Mutating a nanobody against a bacterial A/B barrel protein

The target was a bacterial stress-response A/B barrel domain-containing protein: MFRHVVMFTWTEDATEDQKAEVATRLRELPAVIGQLRDYVVGADAGINEGNFDFAVVADFDSPEDYLVYRDHPTHRAVIAEFIAPIVASRAAVQYAF

The starting nanobody, numbered sequentially along its chain, was: EVQLVESGGGLVQAGGSLRLFCAASGFTFSSYWMAWLRQAPGKRREWVALISGSGGSYYADSVKDRFTISRDNAKNTVSLQMNSLKPEDTAIYFCARQDDDGGMLWGQGTQVTVSS

A model of the two together, with the target as the first chain:
């Protein structure tokens, strides 16, 4: 199994509707990207200060299946339209398990 | 230093055509997806077209069949051919490099104005 983890912070002017739409559009991806074995996204719960604002956890059978997801045109369009306009920072890690 | 410089914007009558160009420097151009986005007055920036490093192209529904994105990896350029222009296509158009995990770097933009 191969796991891709990414976290975002949003810009201060990002609206709640914009943030909610990111989650909605990302959750549609498993229907069109068969390589996603598990795909969980969510906003930070707000319990601790200093956390990032949003996380994506994507699981694949292999790094090669992750590359299909990375370069899938539907995924790339979601990033360009909904994520890029409101993202302030990003961190990511990927590992086998 | 990474630079994206757009050109080719201007005033055009509805039904007309315009071709935008983007010159890229400071990175391995063929390794990146490139994009055109646009921002109309008072609206959010929206994606228009995407092109993969190998030349696969994808379009927003509002411009499909009217716009064509292309790239020349030897010259480090991406272009947008815009046909059958409508007043609602009026916007600042941005060339962008799309990073693998959602980052985008974009230029200063070029104004396109479509008059009726």
């Amino acid at each position: 199994m191969f796991r891709h983890v990414v976290m975002f912070t949003w810009t201060e002017d990002a609206t709640e509707d914009q943030k909610a739409e990111v989650a909605t559009r990302l959750r549609e991806l498993p229907a069109v990207i068969g390589q996603l074995r598990d795909y969980v996204v969510g906003a930070d719960a707000g319990i601790n200060e200093g956390n990032f604002d949003f996380a994506v956890v994507a699981d694949f059978d292999s790094p090669e299946d992750y590359l299909v997801y990375r370069d899938h045109p539907t995924h790339r369009a979601v990033i360009a339209e909904f994520i890029a306009p409101i993202v302030a920072s990003r961190a990511a890690v990927q590992y086998a398990f | 230093e990474v630079q994206l410089v757009e050109s080719g914007g201007g005033l055009v009558q509805a039904g007309g055509s315009l071709r935008l160009f983007c010159a890229a420097s400071g990175f391995t151009f063929s390794s990146y997806w490139m994009a055109w986005l646009r921002q109309a007055p008072g609206k959010r920036r929206e994606w228009v077209a995407l092109i993969s490093g190998s030349g696969g192209s994808y379009y927003a529904d509002s411009v499909k069949d009217r716009f064509t994105i292309s790239r020349d990896n030897a010259k480090n350029t991406v272009s947008l051919q815009m046909n059958s222009l409508k007043p609602e296509d009026t916007a600042i158009y941005f060339c962008a490099r799309q990073d693998d995990d959602g980052g985008m770097l974009w230029g200063q933009g070029t104004q396109v104005t479509v008059s009726s």

All structures and binding changes described here were computed, not measured.

The first step was Gly53Pro, at a CDR2 glycine with no lasting contact with the target. It yielded a binder predicted to grip about as firmly as the starting design, which remained the reference (the best design so far). Proline made no steady contact either, and the loop apparently tolerated its stiffer backbone.

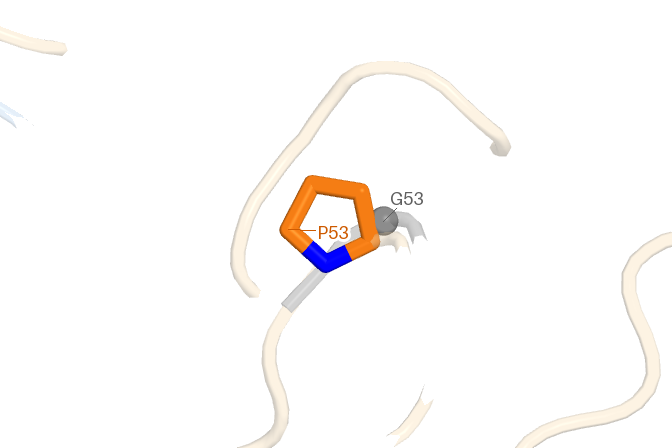
Gly53Pro, with the old side chain in gray and the new in orange; target residues, blue in close-ups, are too distant to appear here. Throughout, dashed lines are the polar contacts of just the one model drawn; the text goes by what most predictions agree on, which may be fewer bonds.

Next came Gln98Leu in CDR3. The glutamine had rested against the target's Arg76, hydrogen bonding to its side chain and backbone. Predicted affinity worsened, and the mutation was dropped. Leucine still touched Arg76, but its hydrocarbon side chain could not form those bonds, and the binder's Trp33 lost its hydrogen bond to target Asp71. In this setting, nothing seemed to repay the losses.

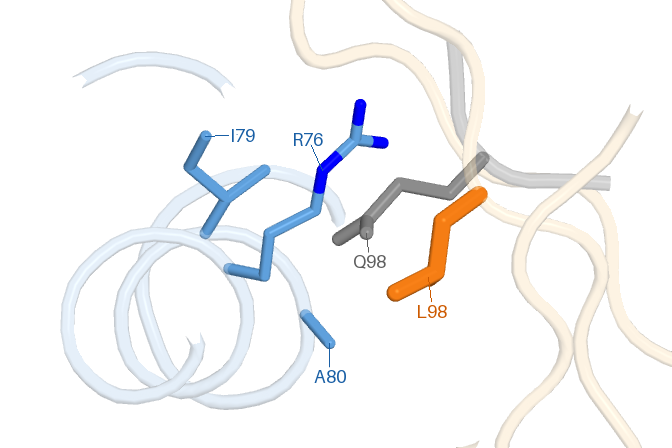
Gln98Leu beside target Arg76, Ile79 and Ala80.

The following step combined Ser52Asn, Gln98Leu and Gly103Leu. Ser52 had no steady contact, Gln98 held target Arg76, and Gly103 grazed target Arg90. The variant was expected to fall short of the reference. Asn52 stayed clear, while Leu98 met target Arg76 and Ala80, and Leu103 reached target Val87. The added nonpolar contact apparently did not offset the hydrogen bonds again lost from the binder's Gln98 and Trp33.

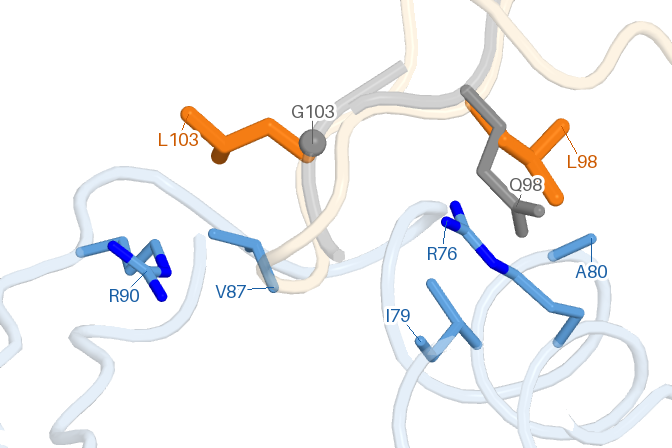
Gln98Leu and Gly103Leu with target Arg76, Ile79, Ala80, Val87 and Arg90.

Tyr58Trp, Asp100Val and Met104Tyr were tried together. Tyr58 had touched target Pro73, Asp100 had formed salt bridges with target Arg70 and Arg76, and Met104 had covered target Ala80 and Ala84. The prediction was a large impairment. The binder could not be placed reliably, so no contacts explained the result. Lost charge pairing and the bulkier rings were both plausible causes.

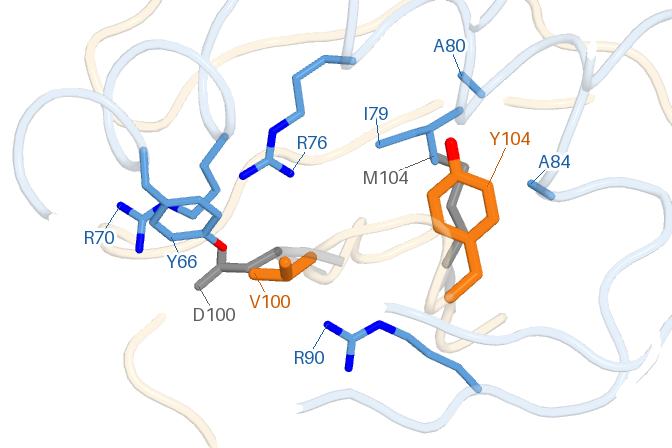
Asp100Val and Met104Tyr with target residues including Arg70, Arg76, Ala80 and Ala84.

Leu50Val shortened a CDR2 side chain that lay against Arg76 and Ala77 on a target helix. Computed binding was greatly weakened relative to the reference, and no trustworthy bound arrangement emerged. Valine is also nonpolar, but it branches nearer the backbone and may have lacked the reach to meet the helix.

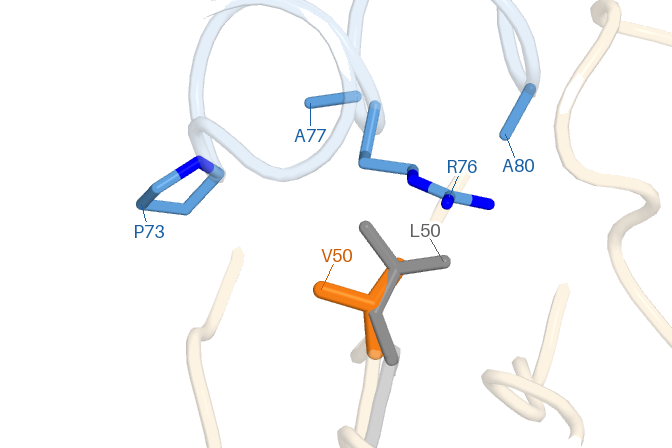
Leu50Val with target Pro73, Arg76, Ala77 and Ala80.

Leu50Phe, Asp100Tyr and Gly102Met changed that same leucine, the aspartate paired with target Arg70 and Arg76, and a glycine that skimmed target Ile79, Ala84 and Arg90. In the model, this binder performed much like the reference, which stayed in place. Phe50 kept the leucine's contacts and added target Ala80, and Met102 leaned on target Ile79. Tyr100 lost the salt bridges and only brushed Arg70. Extra nonpolar packing may have balanced the polar losses.

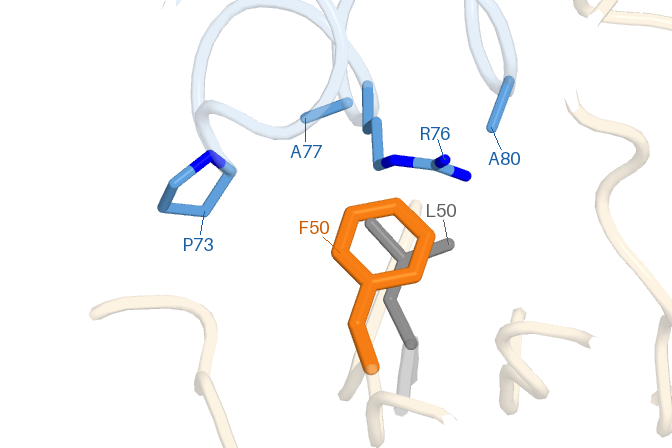
Leu50Phe with target Pro73, Arg76, Ala77 and Ala80.

Gln98Asp put a negative charge where glutamine had hydrogen bonded to the target's positive Arg76. The resulting binder was predicted to grip far less firmly, and its position on the target was uncertain. A nearby opposite charge does not guarantee a salt bridge: the shorter aspartate may have been partly buried without reaching a partner.

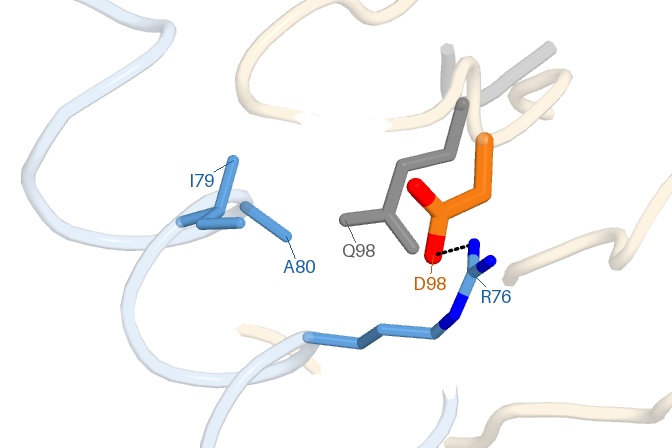
Gln98Asp beside target Arg76, Ile79 and Ala80.

The next step joined Gly53Pro, Ser54Gly and Asp100Asn. Neither CDR2 residue had a steady contact, whereas Asp100 bridged to target Arg70 and Arg76. Predicted affinity improved, and this variant became the reference. Asn100 still lay against Arg70, hydrogen bonded to Arg76, and used its backbone to bond with target Arg90. Pro53 and Gly54 stayed off the target. A neutral amide thus seemed to suit these arginines, though a change in CDR2 shape could also have contributed.

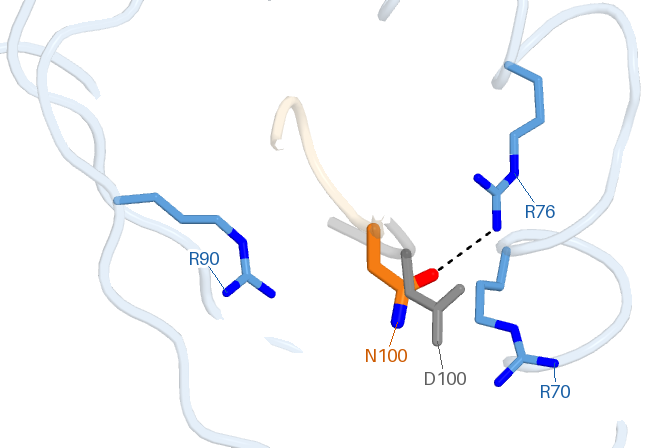
Asp100Asn among target Arg70, Arg76 and Arg90.

On this new background, Gln98Ile replaced a glutamine that bonded to target Arg76 through both its side chain and its backbone. The variant was expected to bind less well than the reference. Ile98 kept only the bond from its backbone and settled against target Ile79 and Ala80, while the binder's Trp47 lost contact with Ala80. The new packing was probably too little compensation.

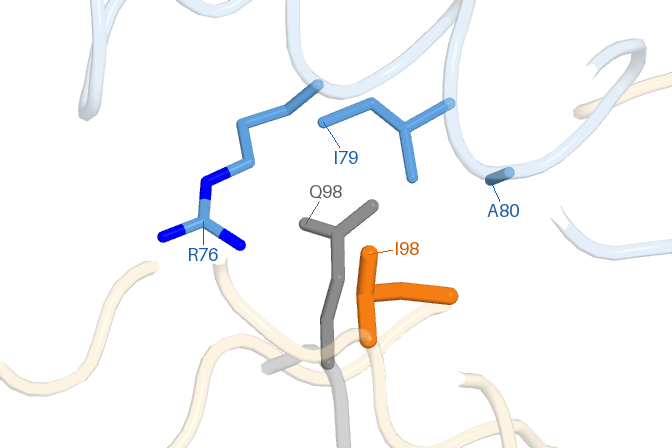
Gln98Ile beside target Arg76, Ile79 and Ala80.

Gln98Leu, Asn100Gly and Asp101Glu followed. Gln98 and Asn100 had both bonded to target Arg76. Asp101 had reached the target's strands, hydrogen bonding to His4, touching Val6 and forming a salt bridge with Arg90. A severe impairment was predicted, with no dependable complex to inspect. Glutamate's extra length may have spoiled a close fit, but the polar side chains removed at 98 and 100 could equally have mattered.

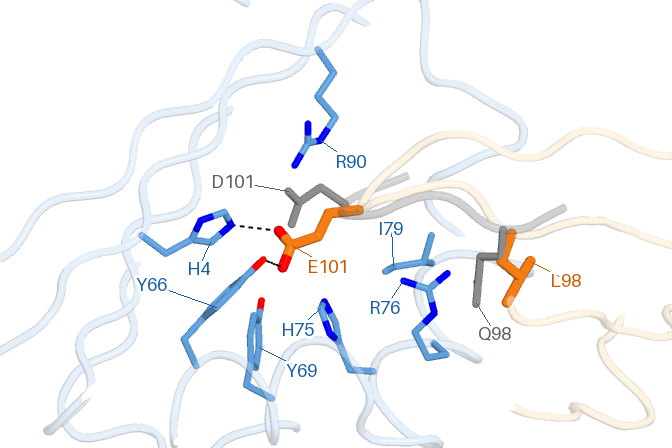
Asp101Glu and Gln98Leu with target residues including His4, Arg76, Ile79 and Arg90.

Gln98Tyr swapped the glutamine holding target Arg76 for an aromatic ring with a hydroxyl. Modelled binding weakened relative to the reference. Tyr98 bonded to the backbone of Arg76 and touched target Ile79, but the other bonds to Arg76 disappeared, and the binder's Trp33 lost its bond to target Asp71 and its contact with Pro73. Accommodating the ring may have disturbed its neighbors.

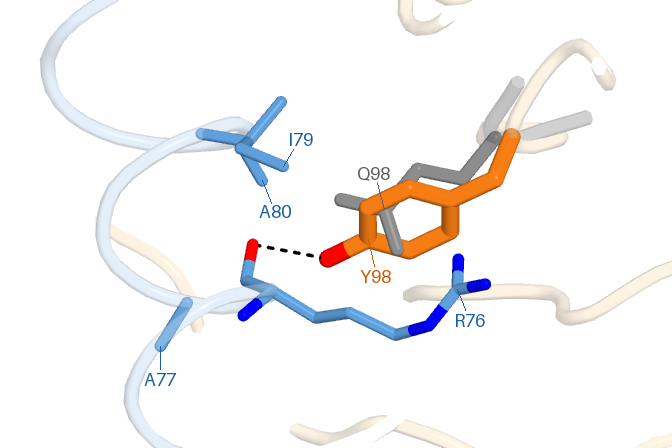
Gln98Tyr with target Arg76, Ala77, Ile79 and Ala80.

Gly103Leu was then tried alone, at a CDR3 glycine with no steady contact in the reference. The binder outperformed the reference in the prediction and took its place. Leu103 nestled against target Val87 and Arg90, probably covering nonpolar surface that glycine had left bare, since even arginine has a greasy stem. Its earlier companions, Ser52Asn and Gln98Leu, may have masked this benefit.

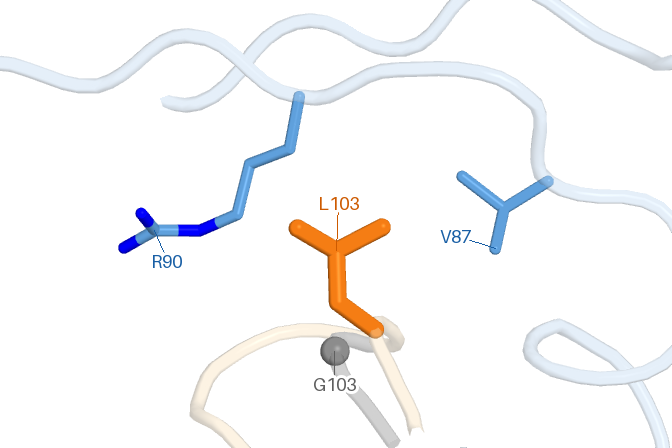
Gly103Leu beside target Val87 and Arg90.

Asn100Tyr, Asp101Arg and Gly102Ser rewrote the middle of CDR3. Asn100 had engaged target Arg70, Arg76 and Arg90; Asp101 had met target His4, Val6, Phe8 and Arg90; and Gly102 had skimmed the nonpolar patch around target Ile79. This binder was predicted to hold less firmly than the reference. Ser102 touched Ile79, but Tyr100 only grazed Arg70 and Arg76, and Arg101 lay against Arg90 with neither the salt bridge nor the His4 bond. Reversing a charge beside an arginine was a likely contributor.

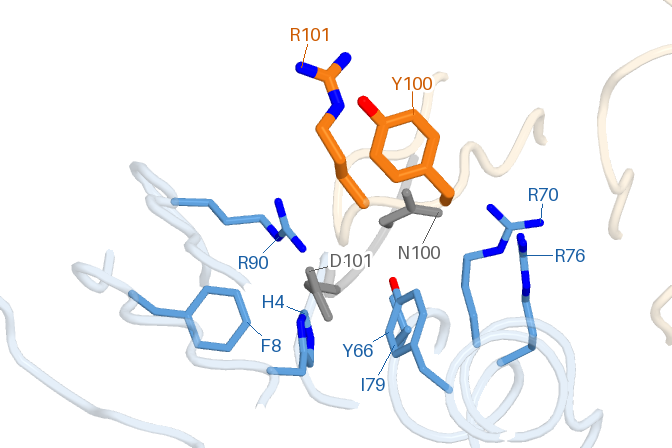
Asp101Arg and Asn100Tyr with target residues including His4, Phe8, Arg70, Arg76 and Arg90.

Another step combined Tyr58Ser, Gln98Leu and Met104Ala. Tyr58 had touched target Pro73, Gln98 had bonded to target Arg76, and Met104 had covered target Ala80 and Ala84. Computed affinity improved, and all three mutations entered the reference. Ser58 made no steady contact, Ala104 barely reached Ala84, and Leu98 sat on Ala80. The binder's Leu50 also gained Ala80, and its Asp99 formed a salt bridge with target Arg90. Trimming the larger side chains may have let leucine and the loop settle differently, though no single mutation could be credited.

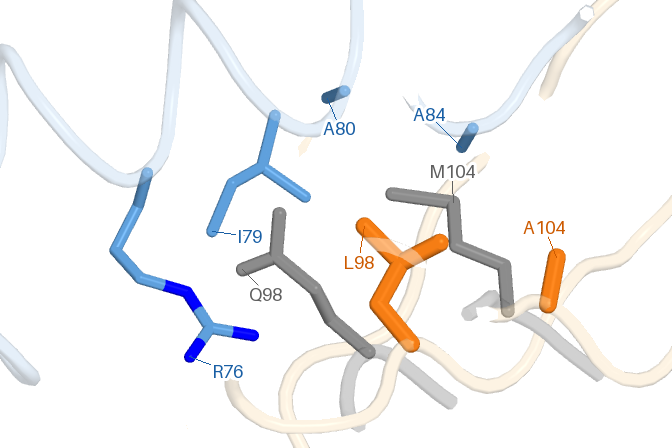
Gln98Leu and Met104Ala with target Arg76, Ile79, Ala80 and Ala84.

Leu98Phe, Asn100Gly and Gly102Arg altered the leucine on target Ala80, the asparagine at target Arg70 and Arg76, and the glycine skimming target Phe8, Ile79, Ile83, Ala84 and Val87. The variant was expected to fall far short of the reference. The binder shifted on the target, with Phe98 against Arg76 and Ile79 and the Gly100 backbone bonded to Arg76. Arg102 ended up beside target Arg90, suggesting charge repulsion, perhaps compounded by crowding.

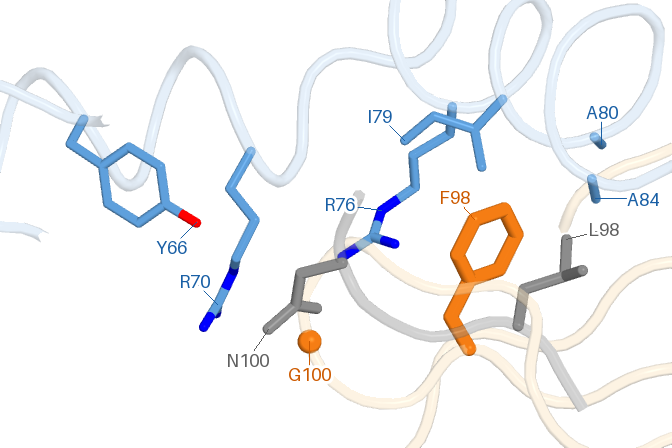
Asn100Gly and Leu98Phe with target residues including Arg70, Arg76, Ile79 and Ala80.

Leu50Asn, Asn100Tyr and Gly102Val changed the leucine lying on target Arg76 and Ala80, along with the same asparagine and glycine. The forecast was a large impairment, and the reference stood. No credible complex was available to show why, but a short polar residue at 50 may have given up useful helix packing.

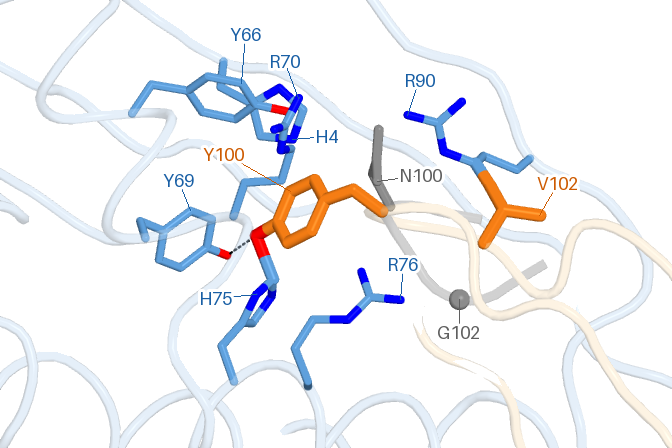
Asn100Tyr and Gly102Val with target residues including His4, Arg70, Arg76 and Arg90.

The best design overall carried Gly53Pro, Ser54Gly, Tyr58Ser, Gln98Leu, Asp100Asn, Gly103Leu and Met104Ala. It was predicted to bind far better than the start, with a confidently modelled interface. Its sequence was: EVQLVESGGGLVQAGGSLRLFCAASGFTFSSYWMAWLRQAPGKRREWVALISPGGGSSYADSVKDRFTISRDNAKNTVSLQMNSLKPEDTAIYFCARLDNDGLALWGQGTQVTVSS

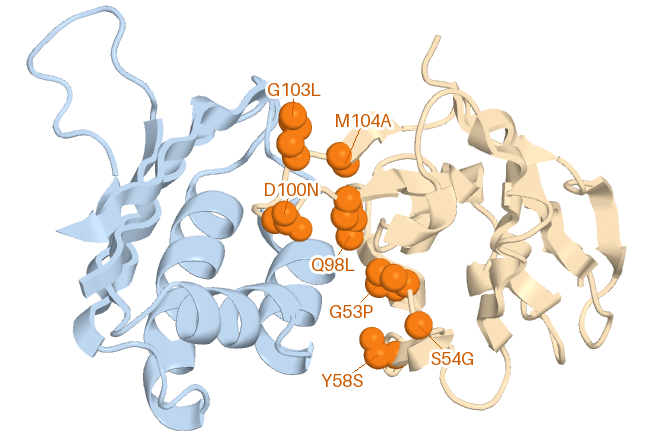
The final complex, with the target in pale blue, the binder in pale orange and the side chains that differ from the start as orange spheres.

The predictions favored a binder that covered the target's helical surface and reached its strands with CDR3. The binder's Trp33, Trp47 and Leu50 together packed against target Asp71, Arg76, Ala80 and Glu81, although the tryptophans were never varied. Position 50 seemed to need a sizeable nonpolar side chain, and leucine at 103 gave the only gain traceable to a single mutation. Facing the target's arginines, the favored residues were acidic or small and polar: Asp99 and Asp101 paired with target Arg90, Asp101 also bonded to target His4, and Asn100 met target Arg70 and Arg76.

Binder position 98 depended on its surroundings. Glutamine beat every lone replacement, and leucine was favored only alongside the smaller Ser58 and Ala104. The predictions argued against shortening Leu50 or putting aspartate at 98 and, less certainly because the mutations came in groups, against glycine at 100 or positive charge at 101 or 102, close to the target's Arg90.